The surface that this 63-residue helical minibinder is modelled to cover is a patch of loops on a cupredoxin from the fungal group leotiomyceta. The target sequence may represent one domain of the protein.

Target: MVAFTNIAVAATAILGFASAAPSAAPPTGVIHRIFAGSTTANKGLHFEPENVVAEIGDLIEFHFLPKNHTMTQSSFDKPCEPLAGGIFSGFNFQTPAGEANNVFTFTVQNKEPFWYYCSQTAGDHCQSGMSGVINQNFNSPNTLTAYKAKAVGTTTKQPSANPLDSQGGQIVPNKAL

Starting binder: MEKTMEEYLARAKAGEYTPEEIYDIMEDMFMEVLKNPALQAAFDRVNAEMKAIIKEQERRAAQ

In silico complex, binder last:
């Protein structure tokens, strides 16, 4: 019980310290807010918006709705499996109602398609269609619809042995609260 | 905790929970697995059975 919460806080604090380094420049790009969870769509197993077009330097900001979701980077070919060294929010955003007190953010580094899923296994969120894409190549057959179809019947994998250890992004206070 | 998971499953099989309640129970069980990974195999089985119960309840409601 306590170890789970303590591990999440410690991991967040480490990443938060790195994120808060004084050398951070002011934001120069657009902030794209994505809501993990929903009060209406797909029994809450939904990222809204699911399909985002972003520029290099834009900020992606994940807000978490009930009850306990992640964003986990994947390859197109292996849905519901983590990309090695990919971005992972961790199970750090559980909320019984409304938005979680913190958000997960990262900066867009390139224009390559960025596939992601919720790694919550209770109810098989990824297999149930809880996935999204940033910078889908609209000239490619690799679409979000195709990703969701491939996810059916797969088994969800977590990026690390410690599900609270986020990577590749920052956990920061939710300013909308 | 394995025994608690089996008790929830038995009550779900008896029809005591709505689909929404079953989802809530499954998420609570998953949080216990995060605290104790030895529960993973039991959770995987119970999770699969709970999904089947939800699917059957939804099928019956569509009749």
């Amino acid at each position: 019980m306590v170890a789970f919460t303590n591990i999440a806080v410690a991991a967040t604090a480490i990443l938060g310290f790195a994120s808060a380094a004084p050398s951070a420049a002011p934001p120069t790009g657009v902030i794209h807010r994505i809501f993990a969870g929903s009060t209406t769509a797909n029994k809450g197993l939904h990222f809204e918006p699911e399909n985002v077009v972003a520029e290099i330097g834009d900020l992606i900001e994940f807000h978490f709705l009930p009850k306990n979701h992640t964003m986990t980077q994947s390859s197109f070919d292996k849905p519901c499996e983590p990309l090695a060294g990919g971005i992972f929010s961790g199970f750090n955003f559980q909320t019984p109602a409304g938005e979680a007190n913190n958000v997960f953010t990262f900066t867009v580094q390139n224009k390559e398609p960025f596939w992601y899923y919720c790694s919550q296994t209770a109810g098989d969120h990824c297999q149930s269609g809880m996935s999204g894409v940033i910078n889908q190549n609209f000239n490619s057959p690799n679409t979000l619809t195709a990703y969701k179809a491939k996810a059916v019947g797969t088994t969800t994998k977590q990026p690390s042995a410690n599900p609270l250890d986020s990577q590749g992004g920052q956990i920061v206070p939710n300013k909308a609260l | 905790m394995e025994k608690t998971m089996e008790e929830y499953l038995a009550r779900a099989k008896a029809g005591e929970y709505t689909p929404e309640e079953i989802y809530d129970i499954m998420e609570d069980m998953f949080m216990e697995v995060l605290k104790n990974p030895a529960l993973q195999a039991a959770f995987d089985r119970v999770n699969a059975e709970m999904k089947a119960i939800i699917k059957e309840q939804e099928r019956r409601a569509a009749q």

All structures and binding effects here are computed, not measured. Each candidate carries two replacements and is compared with the parent sequence, the best design so far. The starting binder has no reliable placement on the target.

## Candidate 1

Do F30R and K51L leave affinity intact?

Result: No, predicted affinity drops. These positions lie in binder helices 2 and 3, respectively. Neither parent nor candidate is placed reliably, so contacts cannot explain the loss.

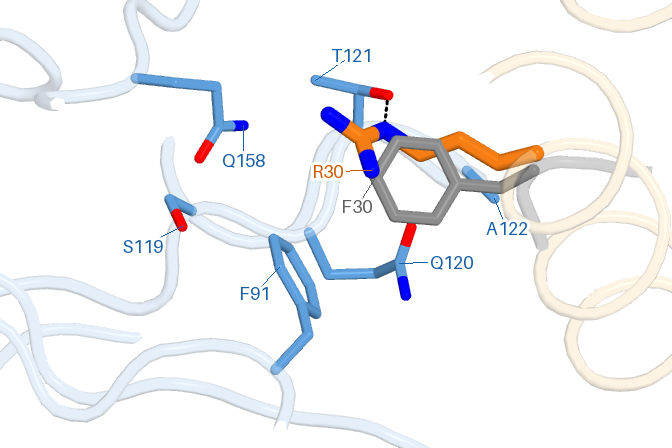
F30R with target Phe91, Ser119 to Ala122 and Gln158 (old side chain gray, new orange, target blue). Here and below, any dashes link polar atoms that lie close in one sampled model; the discussion ignores those that don't recur across predictions.

## Candidate 2

What is the net effect of F30W and E58I?

Result: A net loss in predicted binding. Helix 2 gets a larger ring and helix 3 loses a charge, but the binder's placement stays uncertain, leaving the cause unknown.

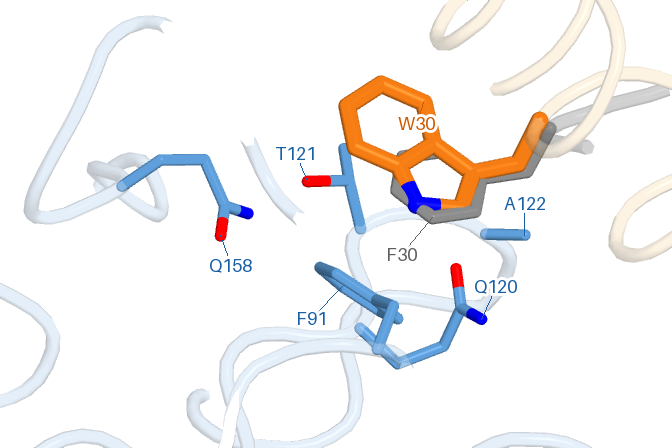
F30W with target Phe91, Gln120 to Ala122 and Gln158.

## Candidate 3

Do Y23E and L34F cost any binding?

Result: No, predicted binding improves greatly. The binder now has a defined position, with Phe34 of helix 2 resting against target Phe91, Gln158, Ala161 and Pro163. A broad aromatic ring plausibly suits this largely nonpolar patch better than leucine. Binder Glu23 makes no lasting contact, though its contribution cannot be separated. Both replacements are carried forward.

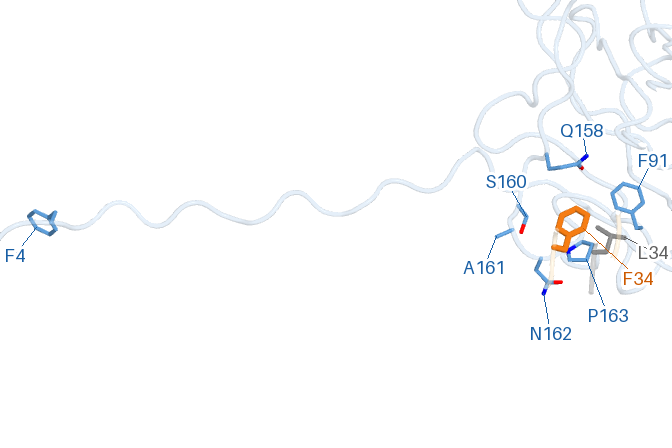
L34F with target Phe91, Gln158, Ala161 and Pro163.

## Candidate 4

How do F30V and K51L affect binding strength?

Result: Predicted strength increases. Binder Phe30 lies against target Phe91, Thr121 and Gln158, whereas the smaller valine meets target Ala122, as binder Met26 now does. Binder Leu51 keeps the lysine's packing against target Gly123 and Asp124 without its salt bridge. Less bulk may let helix 2 settle closer. Both replacements join the parent sequence.

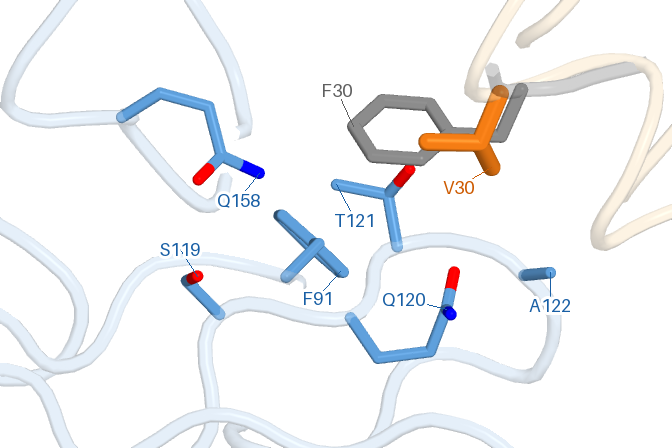
F30V with target Phe91, Thr121, Ala122 and Gln158.

## Candidate 5

What is the verdict on E27G and N47S?

Result: Strongly detrimental to predicted binding. In the parent, Glu27 only grazes the target, while Asn47 hydrogen-bonds to target Asp124 and the backbone of Thr121 and Gly123. The candidate cannot be placed reliably. Glycine may loosen helix 2, and serine may be too short for those bonds.

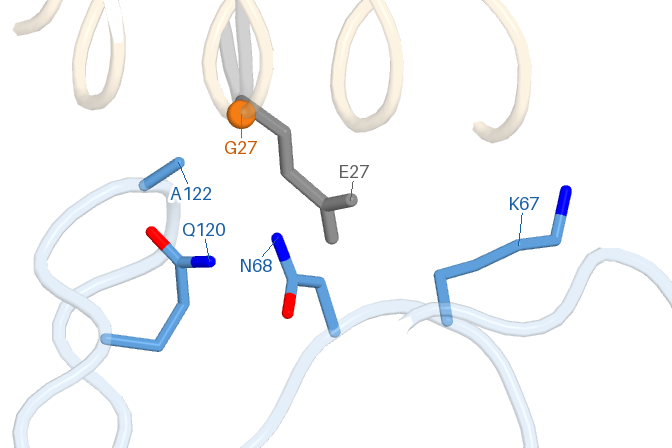
E27G with target Lys67, Asn68, Gln120 and Ala122.

## Candidate 6

What do E20Y and V30T mean for target engagement?

Result: Engagement is predicted to weaken. Binder Tyr20 gains hydrogen bonds to target Lys67 and Pro96 but forfeits the glutamate's salt bridge to Lys67. Binder Thr30 still meets target Ala122, although its hydroxyl may suit that nonpolar neighbor poorly.

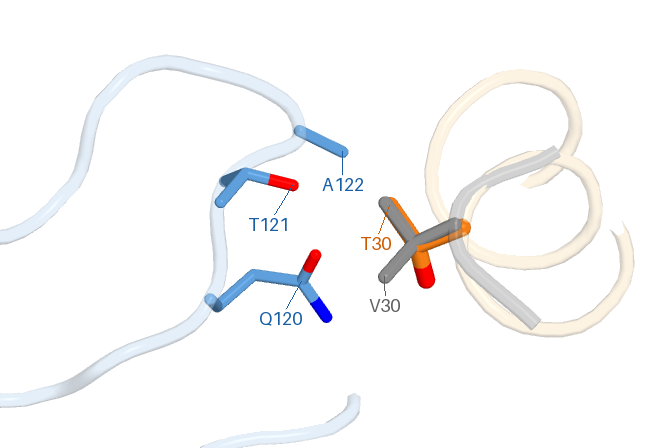
V30T with target Gln120, Thr121 and Ala122.

## Candidate 7

Is affinity preserved with E20D and N47A?

Result: Yes, predicted affinity is about the same. Binder Asp20 keeps the salt bridge to target Lys67 and trades packing for a backbone hydrogen bond. Binder Ala47 loses the asparagine's hydrogen bonds, so either they matter little or Asp20 compensates. The parent sequence stays.

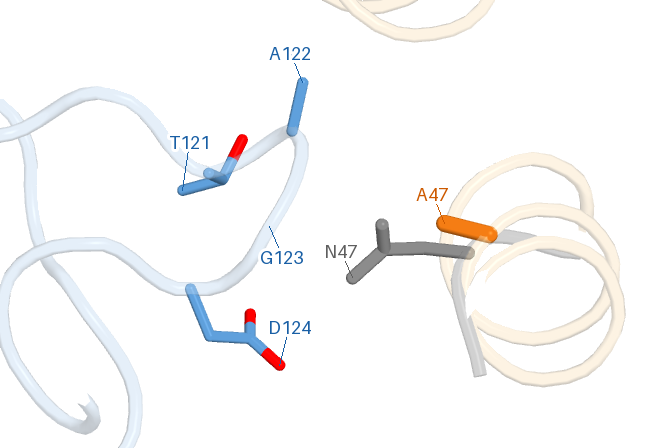
N47A with target Thr121 to Asp124.

## Candidate 8

What is the net effect of F34A and R59K?

Result: A large net loss in predicted binding. Alanine removes the ring that covers target Phe91, Gln158, Ala161 and Pro163, and the binder's placement becomes uncertain. Binder Arg59 has no stable contact to lose, making the missing ring the likelier cause.

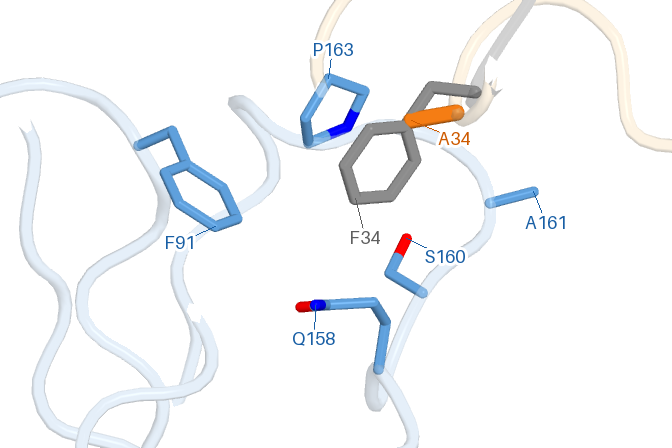
F34A with target Phe91, Gln158, Ala161 and Pro163.

## Candidate 9

Is there a binding cost to E20D and I54V?

Result: No, predicted binding improves. Binder Asp20 again holds target Lys67 through a salt bridge and a backbone hydrogen bond. Binder Glu23 now packs against that lysine, and binder Glu58 against target Lys43. Position 54 in helix 3 has no lasting contact before or after, so any effect there is probably indirect. Both replacements are kept.

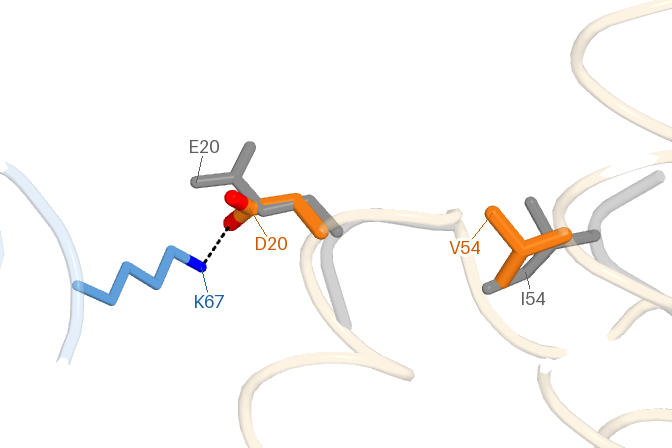
E20D and I54V with target Lys67.

## Candidate 10

What impact do E23D and N47D have on binding strength?

Result: Predicted strength falls sharply. The binder's shorter Asp23 keeps the salt bridge to target Lys67 but loses the packing. Binder Asp47 retains only the hydrogen bond to target Gly123 and sits near target Asp124, where like charges probably repel. Packing on target Lys43 also disappears.

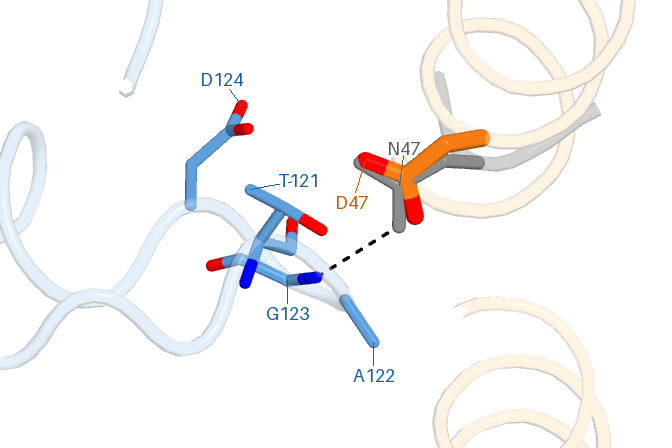
N47D with target Thr121 to Asp124.

## Candidate 11

What is the verdict on D24N and E27K?

Result: Highly detrimental in the prediction. The parent's Asp24 forms a salt bridge with target Lys67, and its Glu27 lies against target Gln120. The candidate has no dependable placement, perhaps because neutralizing one acid and reversing another's charge weakens the attraction to Lys67.

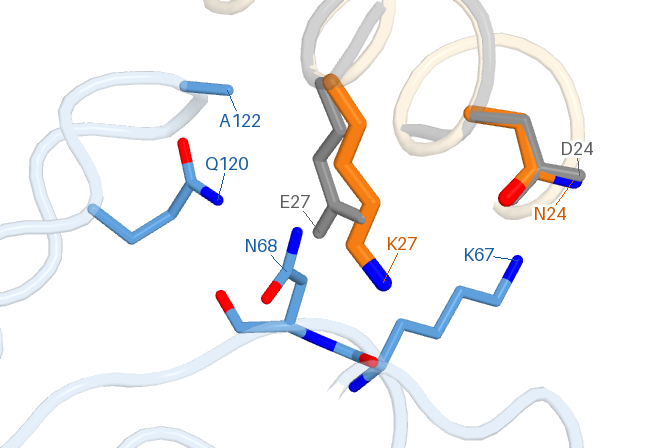
D24N and E27K, overlaid on the parent's pose, with target Lys67, Asn68, Gln120 and Ala122.

## Candidate 12

How should D20Q and F43W affect engagement?

Result: Much weaker engagement is expected. The binder's neutral Gln20 loses the salt bridge and backbone hydrogen bond to target Lys67. In helix 3, Trp43 keeps the phenylalanine's packing on target Thr121, adding a hydrogen bond there and contact with Ala122. However, binder Glu23, Val30 and Phe34 all lose packing, suggesting that the binder shifts.

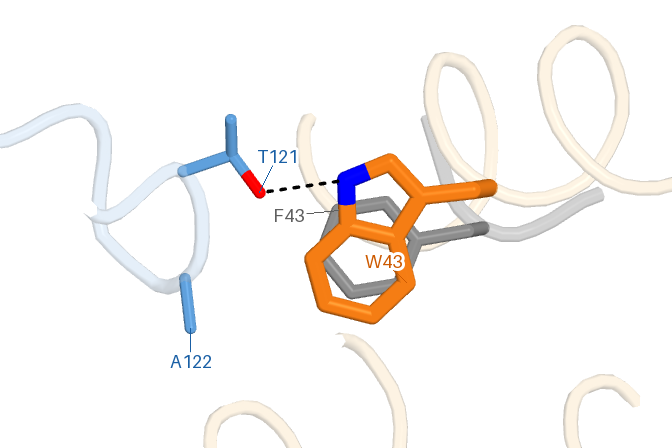
F43W with target Thr121 and Ala122.

## Candidate 13

Do E23Y and F43V leave affinity intact?

Result: No, predicted affinity drops. Binder Tyr23 merely brushes target Lys67, without the salt bridge, and binder Val43 no longer reaches target Thr121. The hydrogen bonds of binder Asn47 also vanish, and a new contact from binder Glu27 to target Ala122 apparently does not compensate.

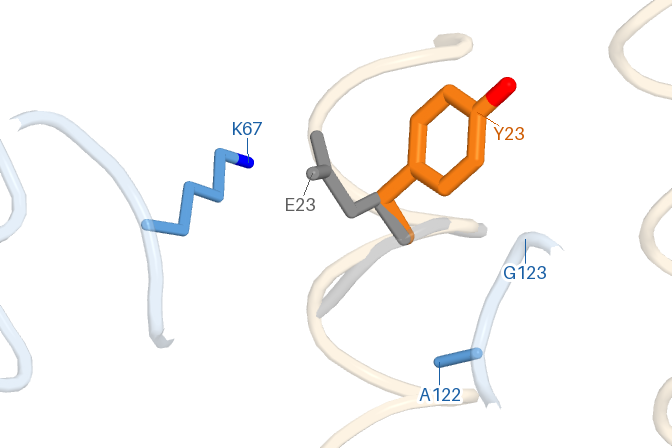
E23Y with target Lys67, Ala122 and Gly123.

## Candidate 14

On balance, what do V30S and N47Q do to binding?

Result: They bring a large predicted loss. Binder Ser30 exchanges packing on target Ala122 for a hydrogen bond to Gln120, while binder Gln47 keeps the asparagine's partners. Contacts grow around binder Phe34, but packing on target Gln120 and Lys43 is lost. A polar residue at 30 or a longer one at 47 may disturb the fit.

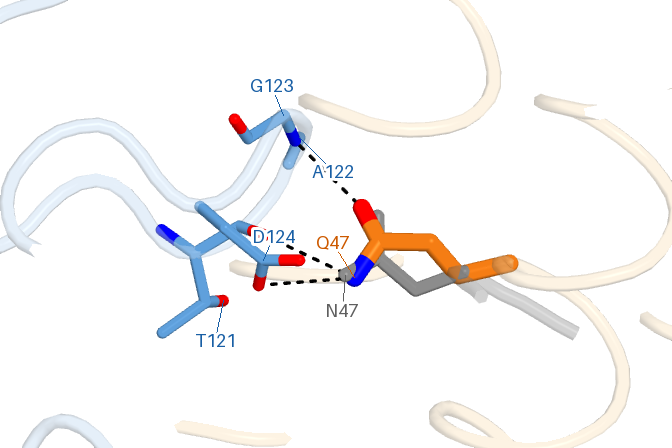
N47Q with target Thr121 to Asp124.

## Candidate 15

Do D24A and F34Y cost any binding?

Result: Yes, much predicted binding is lost. Binder Ala24 gives up the salt bridge to target Lys67. Binder Tyr34 gains a hydrogen bond to target Gln158 but leaves Ala161, and binder Phe43 separates from target Thr121. Either the lost charge or the added hydroxyl could be responsible.

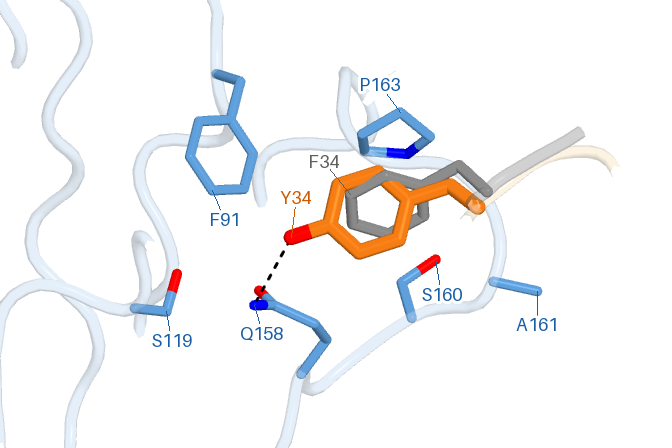
F34Y with target Phe91, Gln158, Ala161 and Pro163.

## Candidate 16

How do D24E and F43H affect binding strength?

Result: Computed strength decreases greatly. Binder Glu24 loses the salt bridge to target Lys67 despite keeping its charge, and binder Glu23 stops packing there, so side-chain length may matter. Binder His43 replaces packing on target Thr121 with a hydrogen bond, possibly a poor exchange.

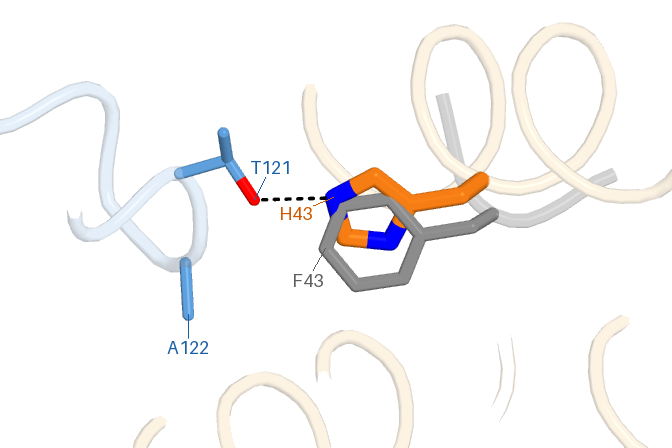
F43H with target Thr121 and Ala122.

## Candidate 17

What is the verdict on L51A and E58I?

Result: Roughly neutral for predicted binding. Binder position 51 lets go of target Gly123 and Asp124, and position 58 of target Lys43, suggesting that these helix 3 contacts contribute little. The parent sequence is retained.

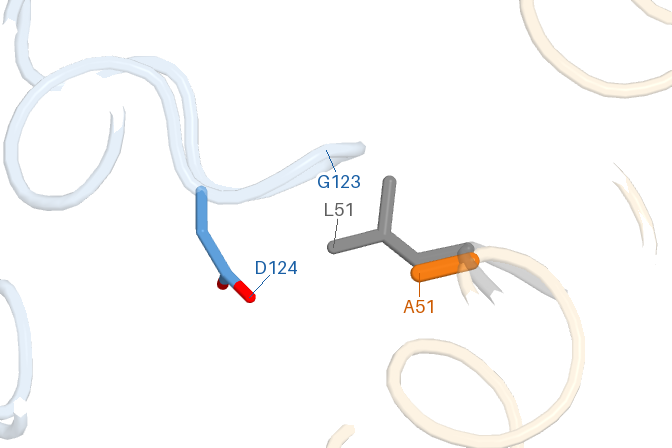
L51A with target Gly123 and Asp124.

## Candidate 18

What do F43Y and L51E mean for engagement?

Result: Weaker engagement is predicted. Binder Tyr43 still rests on target Thr121 and adds hydrogen bonds to it and the Ala122 backbone. Binder Glu51 touches target Gly123 but no longer Asp124. Charge repulsion or the cost of burying a hydroxyl may outweigh the new bonds.

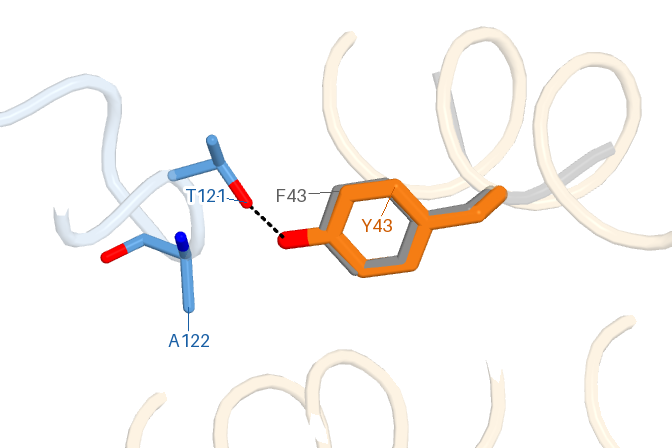
F43Y with target Thr121 and Ala122.

## What does this target want from a binder?

The best design is candidate 9, which carries E20D, Y23E, F30V, L34F, K51L and I54V. It has a confidently modelled interface and is predicted to bind far better than the start.

Final binder: MEKTMEEYLARAKAGEYTPDEIEDIMEDMVMEVFKNPALQAAFDRVNAEMLAIVKEQERRAAQ

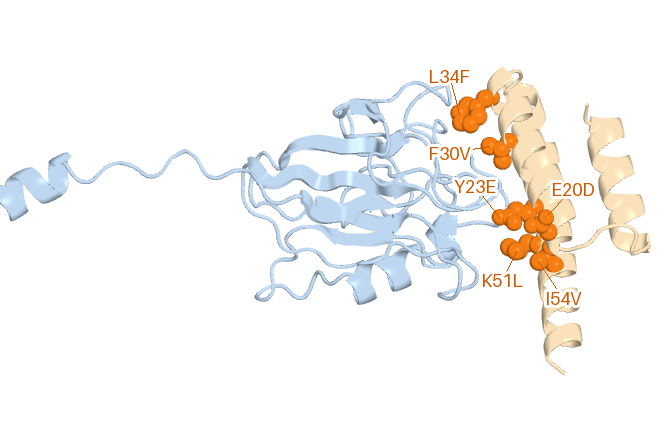
The final complex, with the target pale blue, the binder pale orange and changed side chains as orange spheres.

Because replacements come in pairs, preferences at single positions are inferences. On binder helix 2, the predictions favor phenylalanine at 34, which joins Met31 against target Phe91 and Pro163, and a compact nonpolar valine at 30 against target Ala122. They also favor acids of suitable length around target Lys67, supplied by binder Asp20, Glu23 and Asp24, with Glu27 beside target Gln120.

On helix 3, they favor phenylalanine at 43 against target Thr121 and asparagine at 47 along the same loop, although alanine at 47 is tolerated alongside E20D. Contacts from binder positions 51 and 58 appear dispensable.

The predictions argue against removing the ring at 34, neutralizing the acids around target Lys67 or placing an acid near target Asp124. Extra hydrogen bonds are no guarantee of improvement: every candidate that adds one at binder position 30, 34 or 43 is predicted to bind less well than its parent.